Client: My target is an endoribonuclease, or possibly one domain of it: MSLMSNRNNISSGSEWEAKIGYSRAVRMGQLVSVSGTTASGPDGPVGGNDLGEQTREALRRIEAALTEAGASATDVIRTRMYLTDMSRWEEAGIAHGEVFGEIRPATTILEVSALIAPALLIEIEADAVIGD

The starting design is a 68-residue minibinder: SEEEERDRLAEELYERLRAALEAGASAEEAKEIVEYAWYRGLESEQMSRLADLFRQYFPGEELQMPPF

Computed backbone of the complex, before any changes:
């Protein structure tokens, strides 16, 4: 059986998925990878200039994608947070801890020079392994 | 300052959108201005202003968000 026969691409409905070739998340067997996720919205980012609120929204979207893949936050083994302003890392870290405080995935926080749109303060990716 | 430059750009884009709409721009032409603003560093309130103006003329049209 090829690896492709055990694959599920999860969509969030964005037209960009087909245009540039990505999925909200991909499940292959017991592995789930959730694409980099932001707080983007039609009126600017959800949470405005509040990094903590943008983080919470990105994590909410990640949890929704995990659920659609048959996983949950408890299955997450890896998160990466990409910030545009490292001096504000604690705001993002506290919001991350609200979801992952008991789970404690392997986590990276980095500063990047830009995200896809300048009003976005954070992008988060996650990897999960479904145990059962 | 960066704040003054951002505010100046936000006003420029708002005026560009308003003028285009008053001149009879299509939904596609108007969308290009609003969606371009996403990539120019406007704050959420400035983006909301543009989106609200667009919706006054095209209430049934969807604006395309950045990927991710």

How does it sit?

Consultant: The binder's tail, Q64 to F68, lies along target W16, I20, Y22 and I116, with the F68 backbone hydrogen-bonded to target Y22, R24 and T38. Binder W38, on helix 2, rests between the target loops carrying P45 and A117. On helix 3, binder S48, D52 and R55 face target D43. All structures and binding effects here come from computer modelling, not measurement.

Client: What happens with Y39R in helix 2 and Q64D in the tail?

Consultant: Computed binding goes down. In the parent sequence, Y39 skims target W16 and I116, and Q64 leans against W16. The mutant cannot be placed reliably. New charges beside these hydrophobic groups may be costly, but neither swap is isolated.

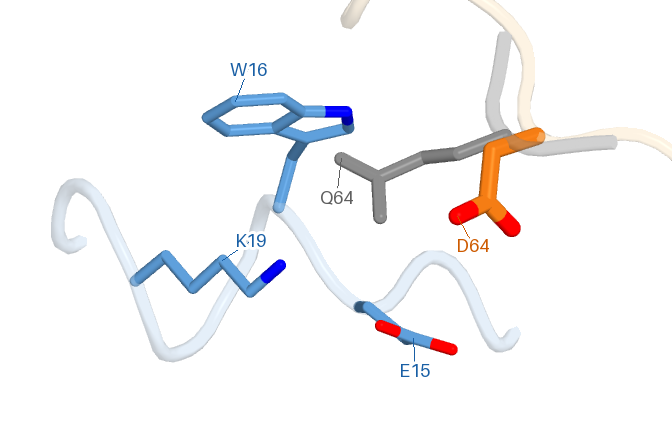
Q64D near target E15, W16 and K19, with the old side chain gray, the new one orange and target residues blue. Only one of the repeated predictions is pictured each time, with dashes for its possible hydrogen bonds; the text follows the consensus of the predictions, so the two can differ.

Client: And G41L, S44K, S48K and P67I?

Consultant: These are predicted to weaken binding. Binder S48 normally hydrogen-bonds to the backbone of target D43, and P67 nestles against target W16, Y22 and I116, while binder G41 and S44 are peripheral. No dependable arrangement emerges, so disruption of those contacts is only a guess.

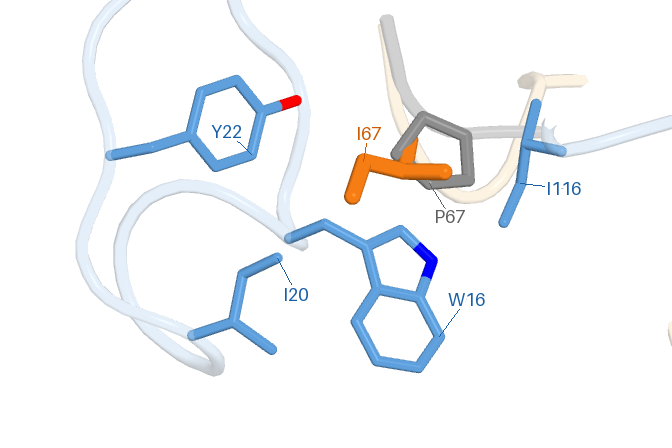
P67I beside target W16, I20, Y22 and I116.

Client: How about G41N, E43M, A51E and F68Y?

Consultant: That mutant comes out behind in the prediction. The first three positions only brush the target, whereas binder F68 lies against target I20 and Y22. Tyrosine's hydroxyl might suit that site poorly, or binder E51 might repel target D43, but the mutant's placement is too uncertain to tell.

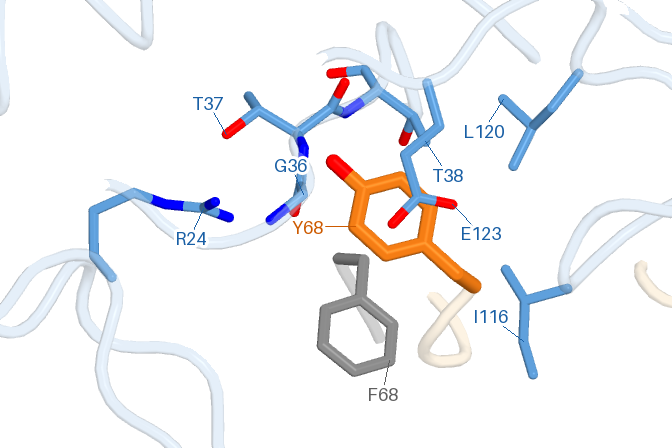
F68Y, overlaid on the parent's pose, among target R24, G36, T38 and E123.

Client: What do R16E, E43S, M65L and P66A do?

Consultant: They are predicted to be tolerated, with about the same binding, and the parent sequence stays. Binder M65 had a backbone hydrogen bond to target W16 and rested on target G41 and P42, while P66 met target A117. Their replacements make only glancing contact, and binder positions 16 and 43 hold none steadily. Binder Q64 gains contacts with target G13 and S14, perhaps compensating, although binder E35 approaches the like-charged target E15.

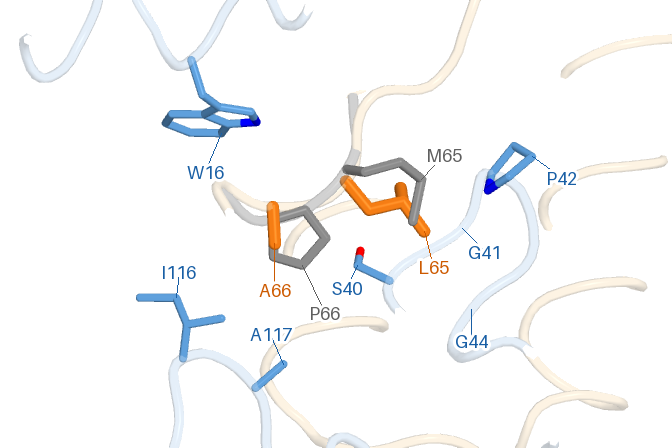
M65L and P66A with target W16, S40, G41, P42 and A117.

Client: What about Y39D with F68W?

Consultant: The pair is expected to hurt, and leaves no trustworthy bound structure. Tryptophan may be too bulky for the place binder F68 occupies by target I20 and Y22. Alternatively, aspartate may be unwelcome where binder Y39 skirts the hydrophobic target I116 and P118.

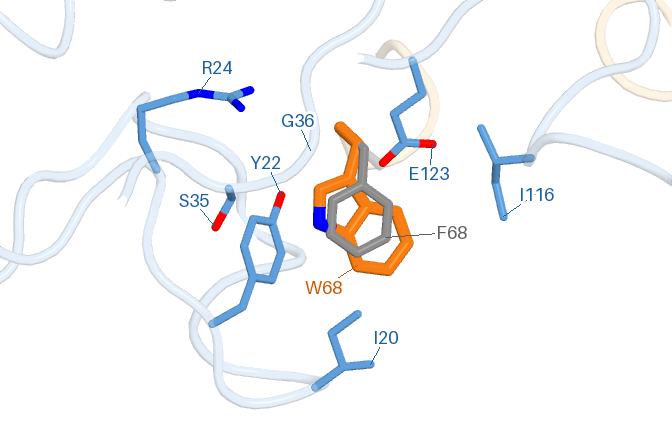
F68W amid target I20, Y22, R24 and E123.

Client: And W38I in helix 2 with M47H in helix 3?

Consultant: Predicted binding drops. Binder W38 spans target S40, G44, P45, A117 and L120, while M47 merely grazes target D43 and G44. The new contacts are unresolved, but isoleucine plausibly cannot bridge two loops as a broad indole ring does.

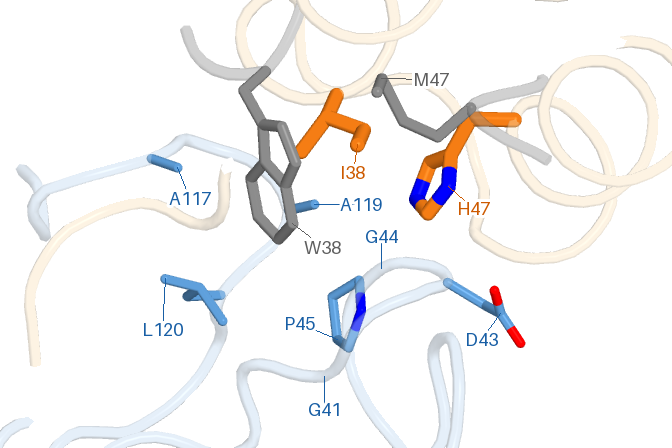
W38I and M47H near target D43, G44, P45, A117 and L120.

Client: Suppose the swaps are W38L, E43P, S48N and Q64N?

Consultant: Together they are predicted to be damaging, with no clear docking position. Leucine offers less surface than binder W38, and proline may constrain the loop before helix 3. The asparagines also replace binder residues that touch target D43 and W16, so the cause stays open.

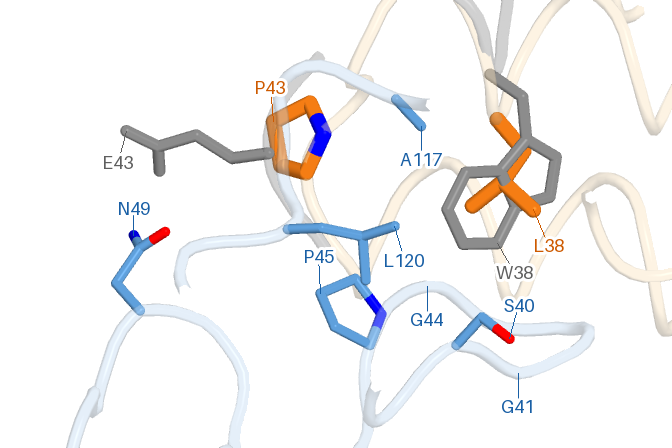
W38L and E43P with target S40, P45, N49, A117 and L120.

Client: How do G41L, S48R, R55Y and M65L fare?

Consultant: They come out behind in the prediction. Tyrosine cannot keep the salt bridge from binder R55 to target D43, and binder S48, which bonds to that residue's backbone, becomes much larger. Either could matter, but the complex is ill defined, and the swaps near target P118 and P42 may contribute.

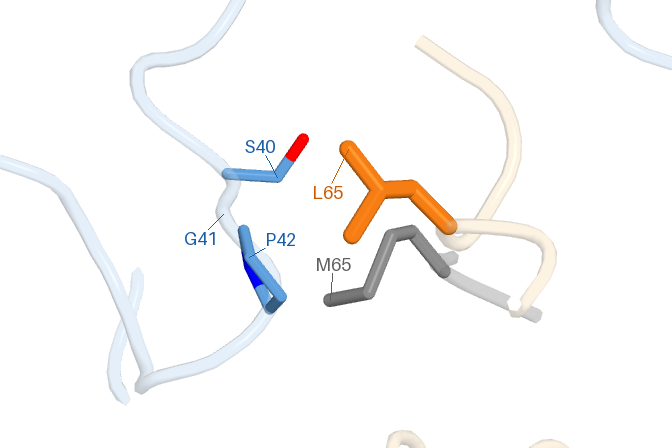
M65L beside target S40, G41 and P42.

Client: What of W38M, S44Y, Q64N and P66L?

Consultant: Computed binding falls, and the mutant finds no settled position. Binder W38 and P66 both present rigid rings to target A117, which flexible methionine and leucine may imitate poorly. Their effects cannot be separated from those of the other swaps.

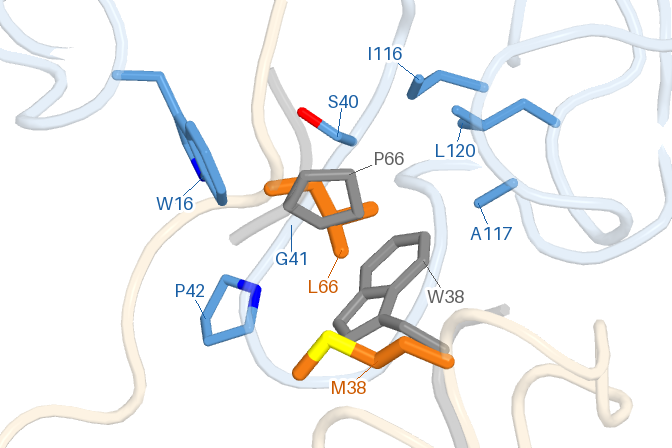
W38M and P66L, overlaid on the parent's pose, near target W16, S40, A117 and L120.

Client: And W38A with M65I?

Consultant: This is expected to hurt. Alanine removes the binder's ring between target P45 and L120, while isoleucine adds branching near the backbone where binder M65 meets target G41 and P42. Lost hydrophobic contact and a crowded tail are both possible, with no reliable structure to decide.

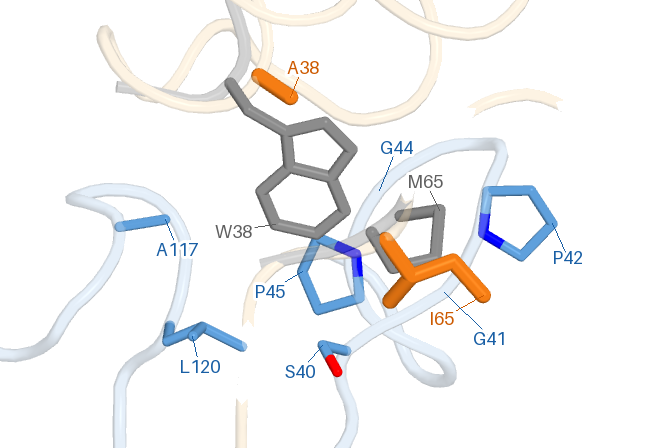
M65I and W38A among target G41, P42, P45, A117 and L120.

Client: What about E43D with M65G?

Consultant: Computed binding goes up, and this becomes the parent sequence. Binder position 43 loses its faint touch on target N49, and G65 only skims the surface that methionine engaged. However, binder Q64 gains a hydrogen bond to the backbone of target E15, and the P66 backbone gains one to target S40. Glycine's flexibility may let its neighbours settle better, though the swaps share the result.

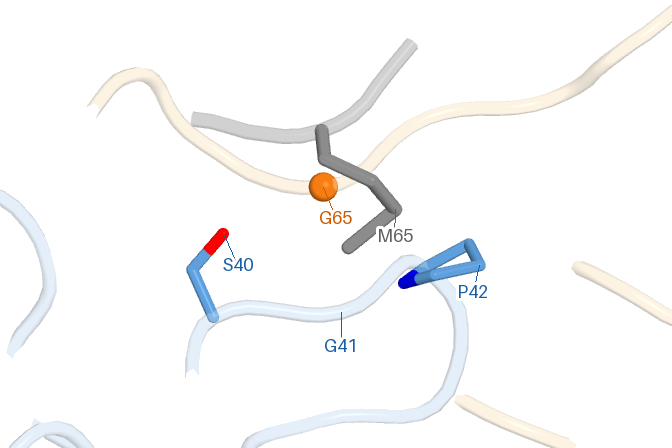
M65G next to target S40, G41 and P42.

Client: From there, what do E15R, V34L, Y39L and Q64D do?

Consultant: They are predicted to strengthen binding, and all four join the parent sequence. Binder Q64 bonded to the backbones of target G13 and E15; D64 keeps the E15 bond and both touches and hydrogen-bonds to target S14. A short, negative side chain often suits the start of a helix, as the target presents here. Yet Q64D came out behind alongside Y39R, with M65 present, so context apparently matters.

Binder L39 touches target I116 more lightly than tyrosine did, and binder R15 and L34 have no lasting contact. Elsewhere, binder E35 and the G65 backbone engage target W16, and S44 bonds to the backbone of target P45.

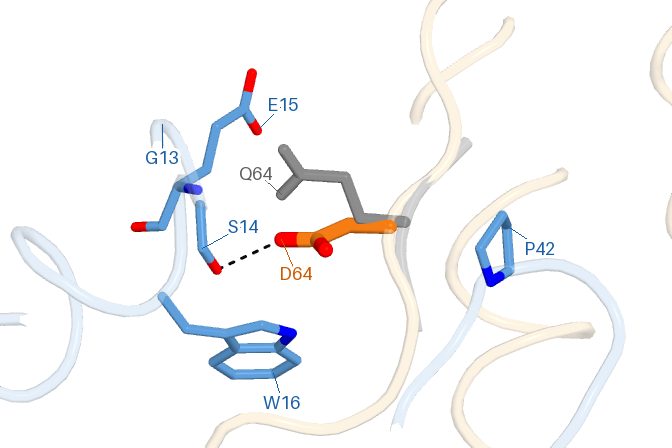
Q64D with target G13, S14, E15 and W16.

Client: How about E35Y, M47N, P67M and F68Y?

Consultant: Computed binding goes down sharply. Binder Y68 keeps most backbone bonds but loses target I20 and R61, and N47 sits more loosely than methionine did against target D43 and G44. Binder W38 loses its hold on target W16 and A117, and S44 its bond to target P45. Binder M67 retains proline's partners and Y35 adds a bond to target E15, but these apparently cannot offset the losses.

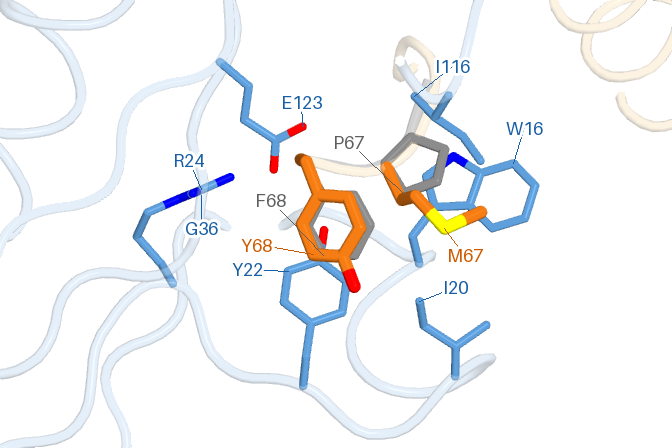
F68Y and P67M among target W16, I20, Y22, R24 and G36.

Client: And D64I, P66V, P67I and F68V, all in the tail?

Consultant: That mutant comes out far behind in the prediction, without a credible bound arrangement. Isoleucine cannot supply the side-chain hydrogen bonding of binder D64 near target S14. The other swaps remove rings that cover target I20, Y22, I116 and A117, probably sacrificing both fit and stiffness.

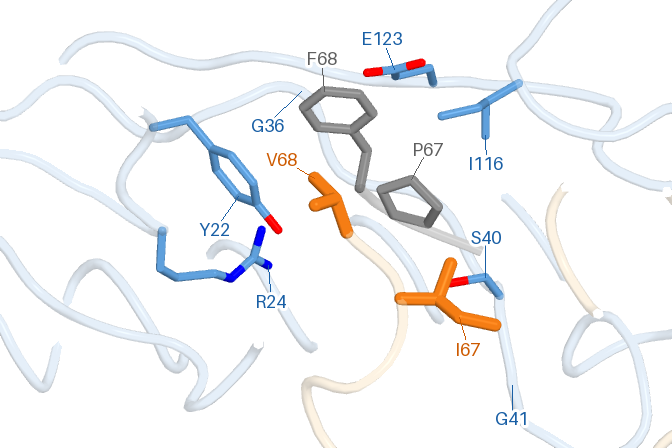
F68V and P67I near target Y22, R24, G36 and I116.

Client: What happens with W38R and R55Y?

Consultant: They are predicted to be very damaging. Binder W38, now against target W16 and A117, becomes charged, while R55 gives up the charge that pairs with target D43. Both look chemically mismatched, though where the mutant would sit is unclear.

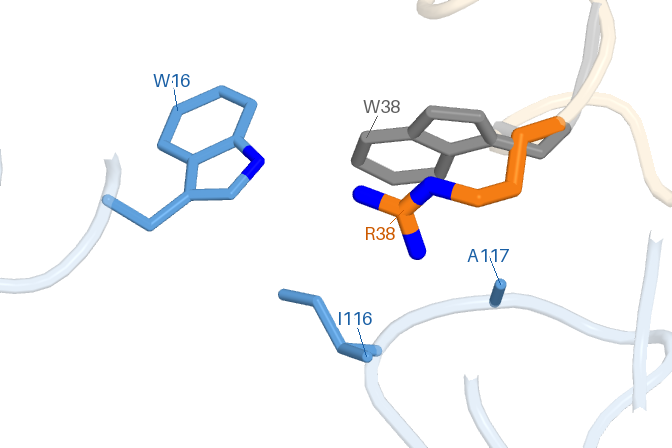
W38R, overlaid on the parent's pose, beside target W16, I116 and A117.

Client: And R40V, G41W, P66H and P67I?

Consultant: These are expected to hurt greatly, and yield no convincing placement. Binder R40 and G41 only graze target P118, but P66 fits against target A117 and L120, and P67 against target W16, I20, Y22 and I116. Replacing both prolines may cost the tail its shape; replacing glycine could also strain the loop after helix 2.

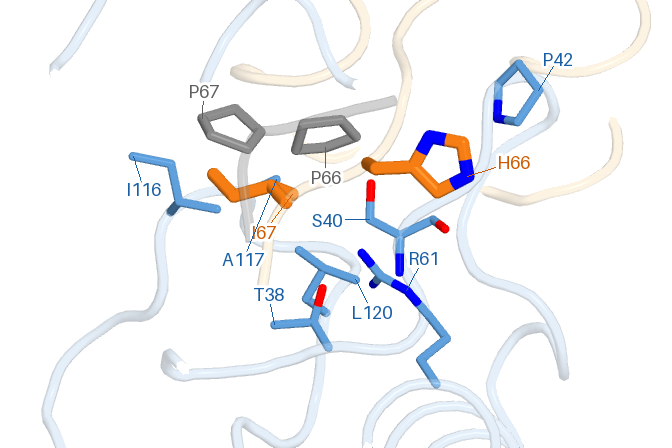
P66H and P67I, overlaid on the parent's pose, with target S40, I116, A117 and L120.

Client: What about R16E with L39Y?

Consultant: The pair is predicted to weaken binding. Restoring binder Y39 gives firmer contact with target I116, but binder P66 loses target L120, so the larger ring may unsettle the tail. Binder position 16, on helix 1, stays off the interface, although its charge reversal could act indirectly.

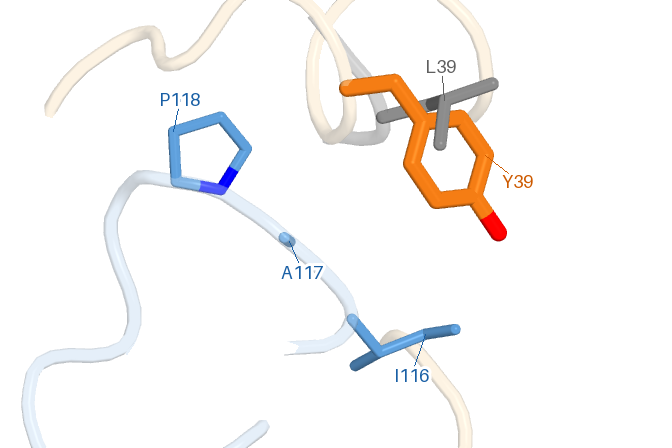
L39Y by target I116, A117 and P118.

Client: Which design is best overall?

Consultant: The one carrying E15R, V34L, Y39L, E43D, Q64D and M65G: SEEEERDRLAEELYRRLRAALEAGASAEEAKEILEYAWLRGLDSEQMSRLADLFRQYFPGEELDGPPF

It comes out far ahead of the start in the prediction, with moderate confidence in the modelled interface.

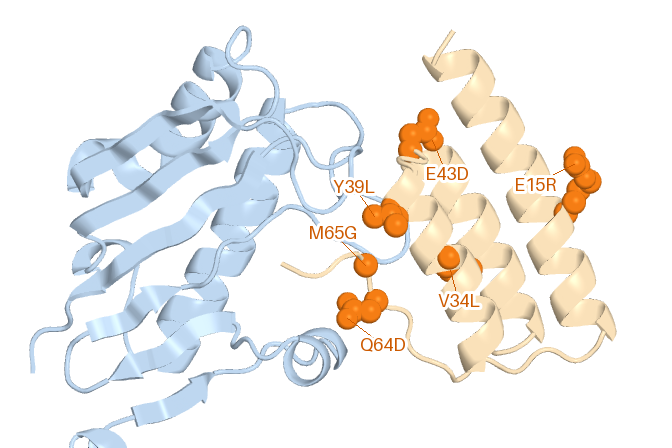
The whole final complex, with the target pale blue, the binder pale orange and side chains that differ from the start as orange spheres.

Client: So what does this target want from a binder?

Consultant: The predictions favor a tail with aspartate at 64 for target S14 and E15, flexible glycine at 65, and prolines at 66 and 67 against the hydrophobic surface. Phenylalanine at 68 covers target I20 and Y22, its backbone bonding to target Y22, R24, T38 and R61. On the binder's helices, they favor W38 against target W16 and A117, leucine at 39, and S44, M47, S48 and positively charged R55 along the target's D43 loop.

They disfavor mutants that replace binder W38, S48, R55, P67 or F68, even with another aromatic at 68, or put a charge at 39. Those swaps always come with others, so each warning is an inference.